The surface this binder covers on its target, a peptidylprolyl isomerase, is built mostly from strands and loops. The strands present aromatic rings among charged side chains, with a short helical stretch nearby. The loops add a largely hydrophobic patch of methionine, tyrosine, isoleucine and proline, with an arginine alongside.

Target sequence: MRFASILTVLTAAITMSAATNPTTTPDGLVIETIKAVQSDRRTVNGDQVKVHYRGTLQSNGQKFDASYDRGEPLGFILGSGMVIKGWEQGLLGMAIGEKRKLTIPPNLAYGDRGIGPIPGGATLIFETELVEISKGEL

Starting binder, a 93-residue minibinder: MEIEIELDNGKAEIEKDGIVEEKFNLNPDKEKSSDYLTQKVKFDGIDEDEIREKFIEYLEDEIEYIKENFKENDSFLKKYIKFLEKLIEKLKE

Modelled complex:
């Protein structure tokens, strides 16, 4: 009985979780990958997703919303127009477990007028984590 | 006359000349937070008996603006609209 000496074919799981340089879209959205995930399954428009997030004002760092305060991620269909434009753009191509920091200019968020405690012209910072992808059928 | 709203903890206060005249707590179950997001709305040249009606109109205009310009699934805006609707209800009673 001889075991194969080829068991040296084991196994370096190389985890790449380095932050990448931020990218800026033509509309001024800044996308920074905080935790990269190696996966061929990435979000596209039409996917049903669940996202954890924390939203703050860039101007003073004050939190205005967080999924963590409710204890569950936010579910929606990506590309359906149900969330601000900065999310529609910034959450494309995400893998499950990936984390992104989105810096969202007012034209992709709540505009020059603002809404309530979000002042006009506010740039928003979202720390996001993709928790789930499924097909957005119905 | 001035109205100060503390939206993170669901509180609003009506102040006249720096003196709090009325307080509301619309989210009594919320844990205390050191991060308060506040908004002030000022009404100049308005009699004291008109302030509630003008504030209600302001709040209703905000709700209409949100509904006309944003989609229903924005989690922050849904929470904000619910807060404004509760505040309007309290102001009318």
């Amino acid at each position: 009985m001889r075991f194969a000496s080829i068991l040296t074919v084991l196994t370096a799981a190389i985890t790449m979780s380095a932050a990448t340089n931020p990218t800026t879209t033509p509309d001024g959205l800044v996308i920074e990958t905080i935790k990269a995930v190696q996966s061929d399954r990435r979000t596209v428009n039409g996917d049903q997703v669940k996202v954890h997030y924390r939203g703050t004002l860039q101007s003073n760092g004050q939190k205005f919303d967080a999924s963590y305060d409710r204890g569950e991620p936010l579910g929606f269909i990506l590309g359906s127009g149900m969330v601000i434009k900065g999310w529609e753009q910034g959450l494309l191509g995400m893998a499950i477990g990936e984390k992104r920091k989105l810096t969202i200019p007012p034209n992709l968020a709540y505009g020059d007028r603002g809404i309530g405690p979000i002042p006009g012209g506010a740039t928003l910072i979202f720390e996001t984590e993709l928790v789930e992808i499924s097909k957005g059928e119905l | 006359m001035e109205i100060e709203i503390e939206l993170d903890n669901g509180k609003a206060e009506i102040e006249k000349d720096g003196i709090v005249e009325e307080k509301f707590n619309l989210n009594p179950d919320k844990e205390k937070s050191s991060d308060y997001l506040t908004q002030k709305v000022k009404f100049d040249g308005i009699d004291e008996d008109e302030i509630r009606e003008k504030f209600i109109e302001y709040l209703e205009d905000e709700i209409e603006y949100i509904k006309e310009n944003f989609k229903e699934n924005d989690s922050f805006l849904k929470k904000y609209i619910k807060f404004l609707e509760k505040l309007i209800e309290k102001l009318k009673e």

All structures and binding changes here are computed predictions, and none has been checked by experiment. Each design makes substitutions in the incumbent, the best binder so far.

## Design 1: D8P+E62L

Is the D8P+E62L variant predicted to be a stronger binder than the starting design?

Result: No, weaker. Binder Glu62, in the first helix, forms a salt bridge with target Arg113, while Asp8, in a binder loop, only grazes target Lys63. The variant cannot be placed reliably on the target. Leucine cannot keep the salt bridge and proline restricts the backbone, so either could be responsible.

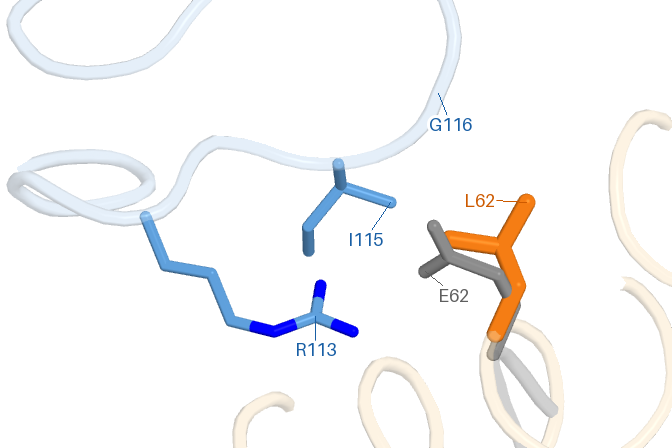
E62L overlaid on the earlier pose near target Arg113, Ile115 and Gly116, with the old side chain gray, the new one orange and target residues blue. The close-ups each come from a single predicted structure, whose polar contacts are dashed; the text follows the consensus of the predictions, so the two can differ.

## Design 2: Y80F+I81L

Is Y80F+I81L likely to make the binder stickier toward the target?

Result: No, it is predicted to be less sticky. In the binder's second helix, Tyr80 rests against target Ile115, Gly116 and Pro117, whereas binder Ile81 has no lasting contact. Both substitutions are conservative, yet the modelled pose becomes uncertain. The missing hydroxyl or altered packing within the binder might be the cause.

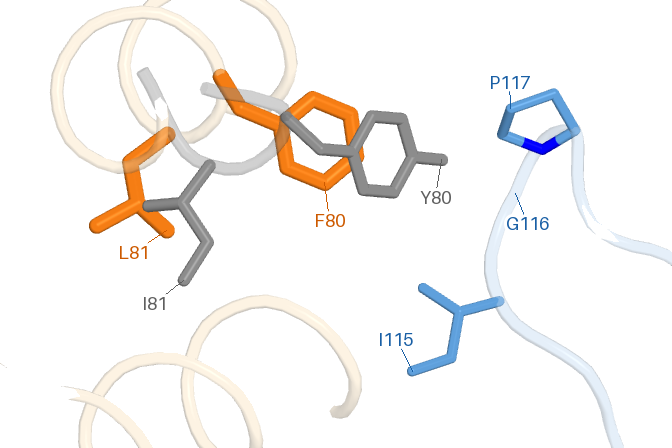
Y80F+I81L overlaid on the earlier pose, beside target Ile115, Gly116 and Pro117.

## Design 3: L7D+F76L

Is the L7D+F76L variant expected to bind the target more tightly than the incumbent?

Result: No; predicted binding is weaker. Binder Phe76, in the second helix, nestles among target Phe64, Asp65, Tyr110, Pro117 and Ile118, and binder loop residue Leu7 brushes target Pro117. No dependable pose emerges. Leucine may underfill the ring's space, and aspartate brings charge toward a nonpolar proline.

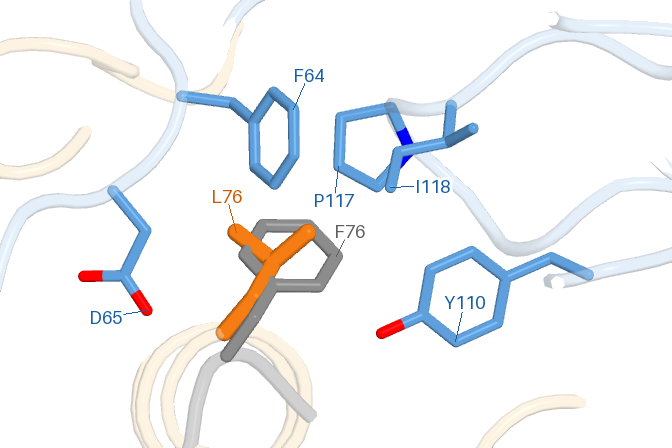
F76L among target Phe64, Asp65, Tyr110, Pro117 and Ile118.

## Design 4: L37A

Is the L37A variant a stronger binder than the incumbent?

Result: Yes, it is predicted to be stronger. Leu37, in a binder loop, lies against target Gln62, Phe64 and Pro117. Alanine trades that packing for a backbone-to-backbone hydrogen bond with target Lys63, and binder Asp35 gains the same kind of bond to that lysine. The smaller side chain probably lets the loop approach the target strand closely enough to pair with it. L37A is carried forward.

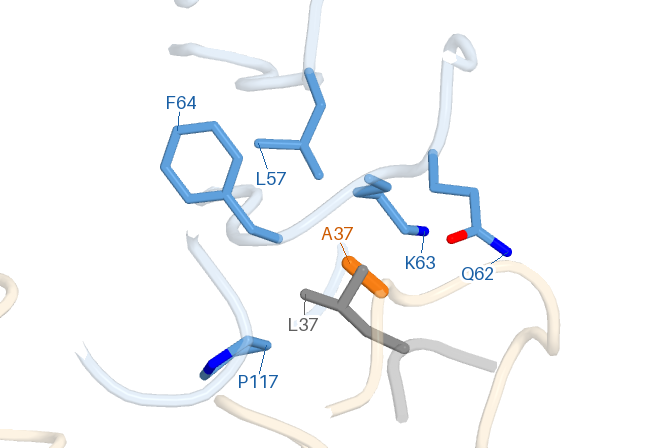
L37A beside target Leu57, Gln62, Lys63, Phe64 and Pro117.

## Design 5: Y36Q+K79Q+Y80D

Is Y36Q+K79Q+Y80D likely to make the binder stickier?

Result: No, it is predicted to be far less sticky. Binder loop residue Tyr36 now lies against target Lys63, Phe64 and Asp69, hydrogen-bonding to the last. Binder Lys79 forms a salt bridge with target Asp65, though it also presses against the target's like-charged Arg70, and binder Tyr80 covers target Ile115 to Pro117. The variant has no reliable pose, plausibly because the rings and the salt bridge go together.

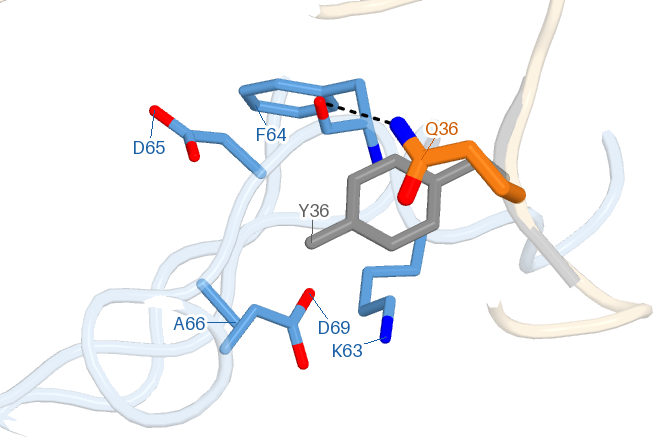
Y36Q near target Lys63, Phe64 and Asp69.

## Design 6: D74P+F76I

Does the D74P+F76I variant bind more tightly than the incumbent?

Result: No; computed binding is much weaker. Binder loop residue Asp74 hydrogen-bonds to target Tyr110, which also lines the site holding binder Phe76. The variant's placement is uncertain. Proline has no side-chain acceptor for that bond, and branched isoleucine is a poor mimic of a flat ring, so both may contribute.

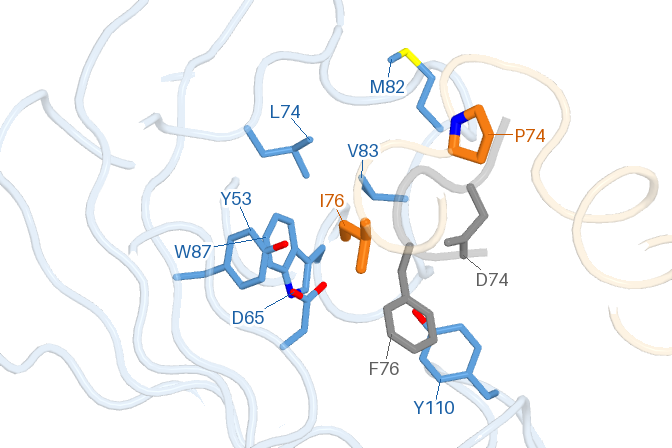
D74P+F76I near target Tyr53, Asp65, Met82 and Tyr110.

## Design 7: L7D+Y36A+F76L

Is the L7D+Y36A+F76L variant predicted to be a stronger binder than the incumbent?

Result: No, far weaker. The substitutions of design 3 return, with binder Leu7 now packed against target Pro117. Y36A also removes the side chain that meets target Lys63, Phe64 and Asp69. No convincing pose remains, which suggests that too much nonpolar surface is lost.

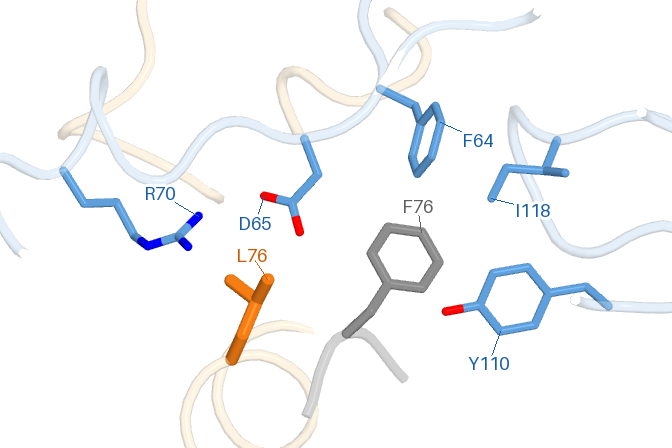
F76L overlaid on the earlier pose, among target Phe64, Asp65, Tyr110 and Ile118.

## Design 8: D35W+Y36D+N73W

Is D35W+Y36D+N73W expected to make the binder stickier?

Result: No, less sticky. All of these sit in binder loops. Trp35 loses the backbone bond to target Lys63, and binder Asp36 only skims target Lys63 and Phe64, without the tyrosine's bond to target Asp69. Binder Trp73 hardly meets target Met82, where asparagine packed. Binder Ala37 and Phe76 gain contacts with target Pro117 and Ile115 respectively, but the phenylalanine leaves target Phe64. Added bulk apparently does not make up for lost fit.

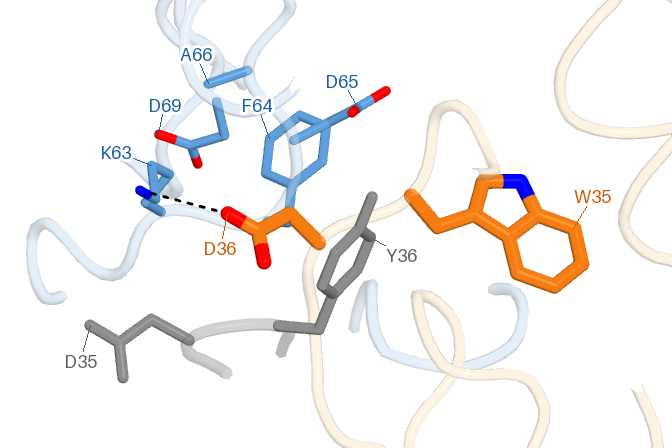
D35W+Y36D near target Lys63, Phe64, Asp65 and Asp69, with the old binder overlaid on the new pose.

## Design 9: D61E+S75G

Does the D61E+S75G variant bind more tightly than the incumbent?

Result: Yes, it is predicted to bind more tightly. Binder position 61, in the first helix, has no persistent contact before or after. In the second helix, Ser75 touches target Leu74 and shares a backbone bond with target Met82, whereas glycine only brushes target Tyr53, Asp65, Arg70 and Leu74. Binder Phe76 gains a backbone hydrogen bond to target Asp65. Glycine may let the helix settle differently, though its effect is not isolated. Both substitutions are kept.

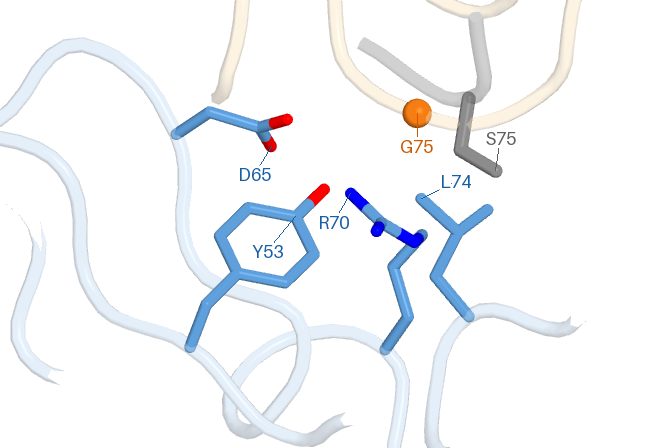
S75G near target Tyr53, Asp65, Arg70 and Leu74, with the old binder overlaid on the new pose.

## Design 10: I66E+N73H

Is the I66E+N73H variant a stronger binder than the incumbent?

Result: No, it is modelled as far weaker. Binder Ile66, in the first helix, leans on target Ile115, and binder Asn73 on target Met82. The new contacts cannot be read with confidence. A carboxylate against isoleucine is a plausible penalty, but the histidine may also matter.

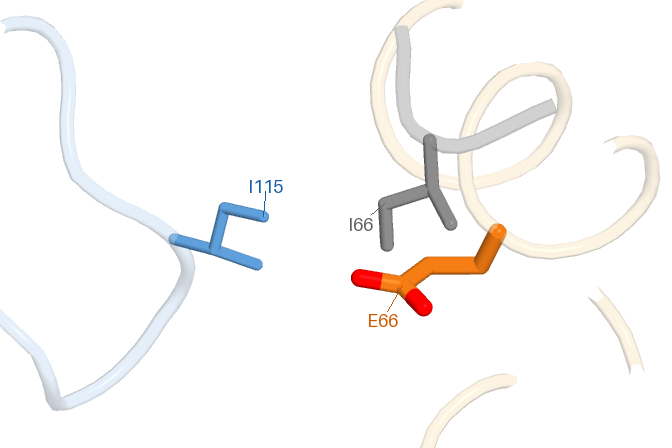
I66E overlaid on the earlier pose, beside target Ile115.

## Design 11: E62T

Is E62T likely to make the binder stickier?

Result: No, predicted binding is about unchanged. Binder Glu62 gives up its salt bridge with target Arg113, which threonine scarcely reaches. That charge pair therefore seems dispensable in this background. The incumbent stays, with its glutamate.

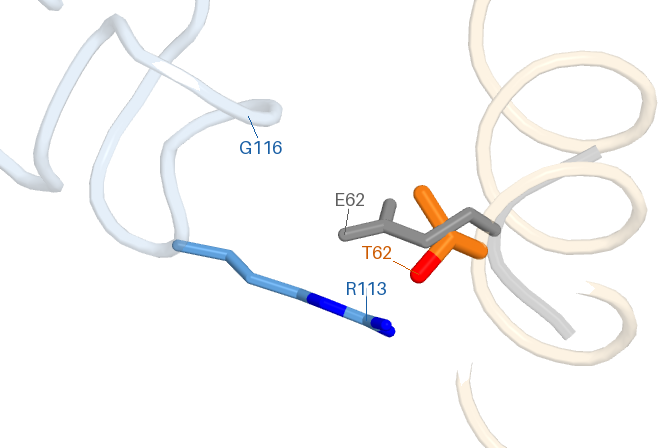
E62T near target Arg113 and Gly116.

## Design 12: A37E

Does the A37E variant bind more tightly than the incumbent?

Result: No; predicted binding is much weaker. Binder Glu37 contacts target Leu57 and Gln62 and hydrogen-bonds to target Asn60, but the backbone bond with target Lys63 disappears. Leucine and glutamate both fare worse than alanine here, suggesting that a close backbone approach is worth more than a longer side chain's contacts.

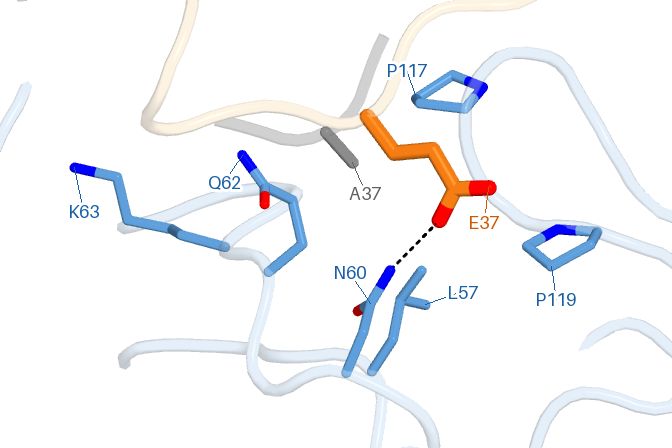
A37E near target Leu57, Asn60, Gln62 and Lys63.

## Design 13: L7P+K71S+N73Q

Is the L7P+K71S+N73Q variant predicted to be a stronger binder than the incumbent?

Result: Yes, stronger. Binder Leu7 has no stable contact in the incumbent, while proline there packs against target Pro117. Binder loop position 71 exchanges lysine's hydrogen bond to the backbone of target Ser80 for serine's packing against target Met82, which binder Gln73 also touches, as asparagine did. Binder Tyr36 gains contact with target Asp65, and binder Lys79 bonds to the backbone of target Phe64. The gain may reflect several small improvements in fit. All three substitutions are carried forward.

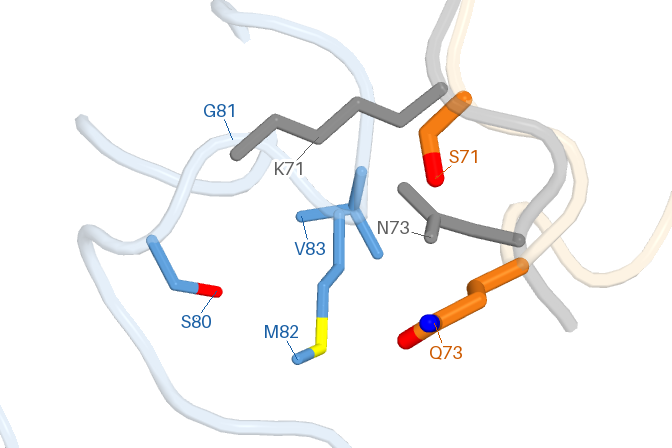
K71S+N73Q beside target Ser80, Gly81, Met82 and Val83.

## Design 14: E62A

Is E62A expected to make the binder stickier?

Result: No, far less sticky. In this incumbent, binder Glu62 both pairs with target Arg113 and hydrogen-bonds to the backbone of target Gly116. With alanine, no trustworthy pose is found. Because threonine was tolerated, lost charge alone is an incomplete explanation. A polar side chain may be needed, or the position may matter more in this background.

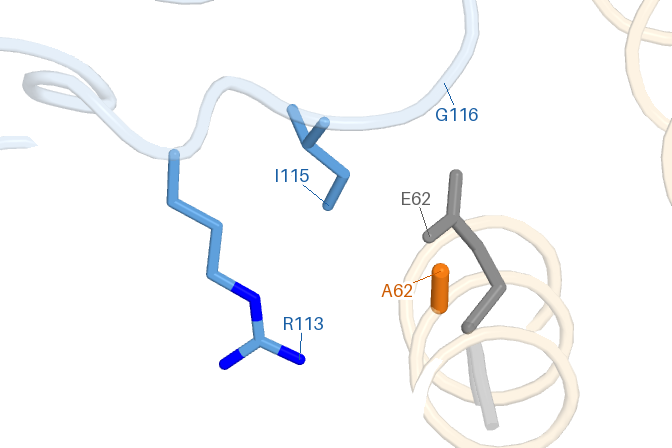
E62A near target Arg113, Ile115 and Gly116.

## Design 15: F70L+G75S+Y80E

Does the F70L+G75S+Y80E variant bind more tightly than the incumbent?

Result: No; modelled binding is much weaker. Binder loop residue Phe70 sits against target Tyr110 and Ile115, contacts that leucine fails to hold. Binder Glu80 only grazes target Gly116 and Pro117, losing the tyrosine's packing, and the restored binder Ser75 just brushes target Arg70. Binder Pro7 and Ser71 also lose their packing, and Asp35 its backbone bond, so the disruption appears to spread across the interface.

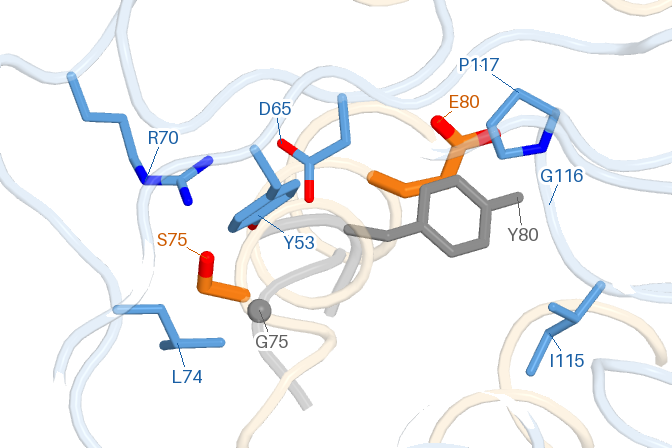
G75S+Y80E with target Arg70, Leu74, Ile115, Gly116 and Pro117.

## Design 16: E2I+K42E

Is the E2I+K42E variant a stronger binder than the incumbent?

Result: Yes, it is computed to be stronger. These positions lie in the binder's first and fourth strands, and neither keeps contact with the target before or after, so the contacts do not explain the gain. Isoleucine generally suits strands and might steady the fold. Both substitutions are kept.

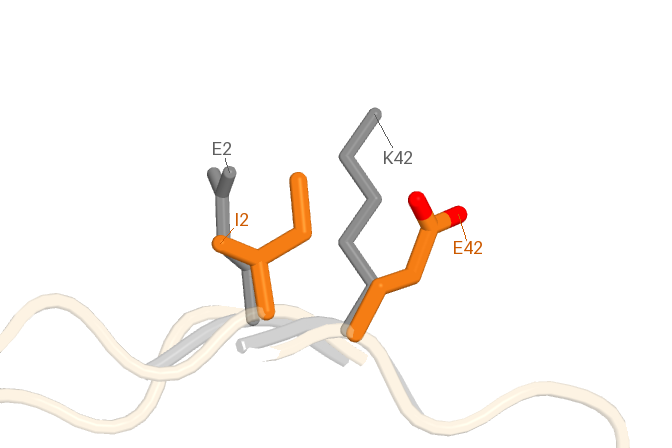
E2I+K42E, with no target residue close enough to be drawn.

## Design 17: Y65E+Q73D

Is Y65E+Q73D likely to make the binder stickier?

Result: No, it is predicted to be far less sticky. Binder Tyr65, in the first helix, lies across target Arg113 and Ile115. Glutamate stays against the arginine and adds a salt bridge, but leaves the isoleucine. Binder Asp73 still meets target Met82. Elsewhere, binder Asp8 comes near the like-charged target Asp65, and binder Gln39 loses target Pro117. The new charge pair apparently cannot offset the other changes.

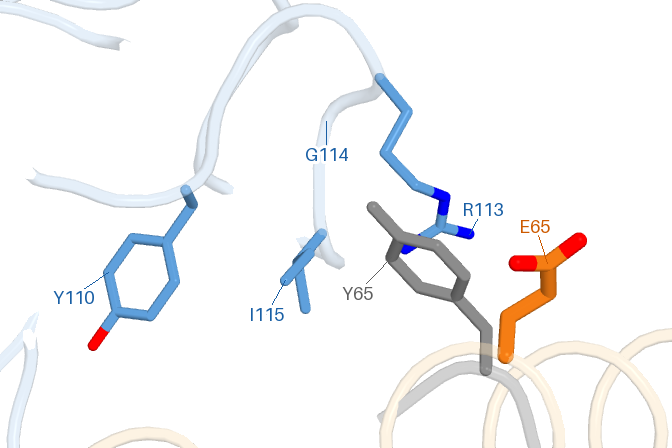
Y65E near target Tyr110, Arg113, Gly114 and Ile115.

## Design 18: Q39E

Does the Q39E variant bind more tightly than the incumbent?

Result: No, predicted binding is essentially unchanged. Binder Gln39, in the fourth strand, rests on target Gly116 and Pro117. The similarly sized glutamate keeps only the glycine contact, seemingly at little cost. The incumbent stays.

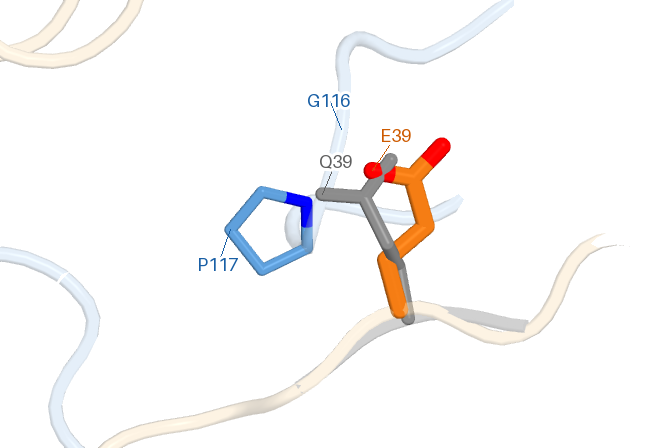
Q39E beside target Gly116 and Pro117.

## What the target wants

The overall best is design 16, predicted to bind far better than the start and modelled with a confident interface. It carries E2I+L7P+L37A+K42E+D61E+K71S+N73Q+S75G.

Final sequence: MIIEIEPDNGKAEIEKDGIVEEKFNLNPDKEKSSDYATQKVEFDGIDEDEIREKFIEYLEEEIEYIKENFSEQDGFLKKYIKFLEKLIEKLKE

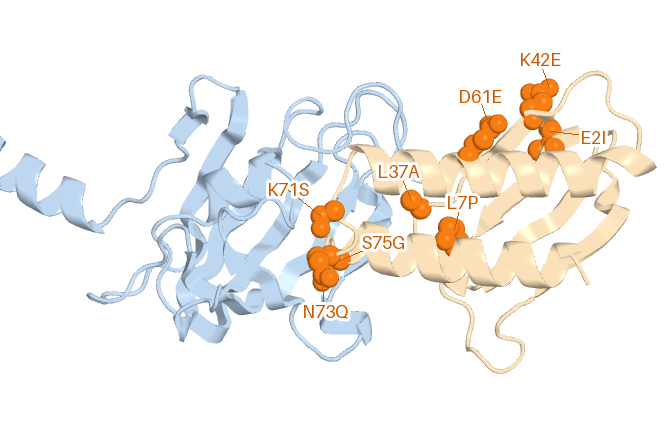
The whole final complex, with the target pale blue, the binder pale orange and side chains that differ from the start as orange spheres.

The predictions favor an aromatic, hydrophobic center. Binder Phe76 sits among target Phe64, Tyr110, Ile115, Pro117 and Ile118, while binder Tyr65, Ile66, Phe70, Leu77 and Tyr80 gather around target Ile115. Every design that trims or charges this group fares worse, although each carries other substitutions too.

Along the target strand, they favor a small residue at binder position 37, where alanine and binder Asp35 pair with the backbone of target Lys63. Between them, binder Tyr36 supplies a ring for packing and a hydrogen bond to target Asp69. Glycine at binder position 75, proline at 7, and serine and glutamine at 71 and 73 also belong to improved designs, without individual proof.

Polar contacts complete the predicted interface: binder Asp74 with target Tyr110 and Met82, binder Lys79 with target Asp65, and binder Glu62 with target Arg113 and Gly116. The predictions argue against alanine at binder position 62, long side chains at 37, and trading interface rings for acidic residues, even when that buys a salt bridge.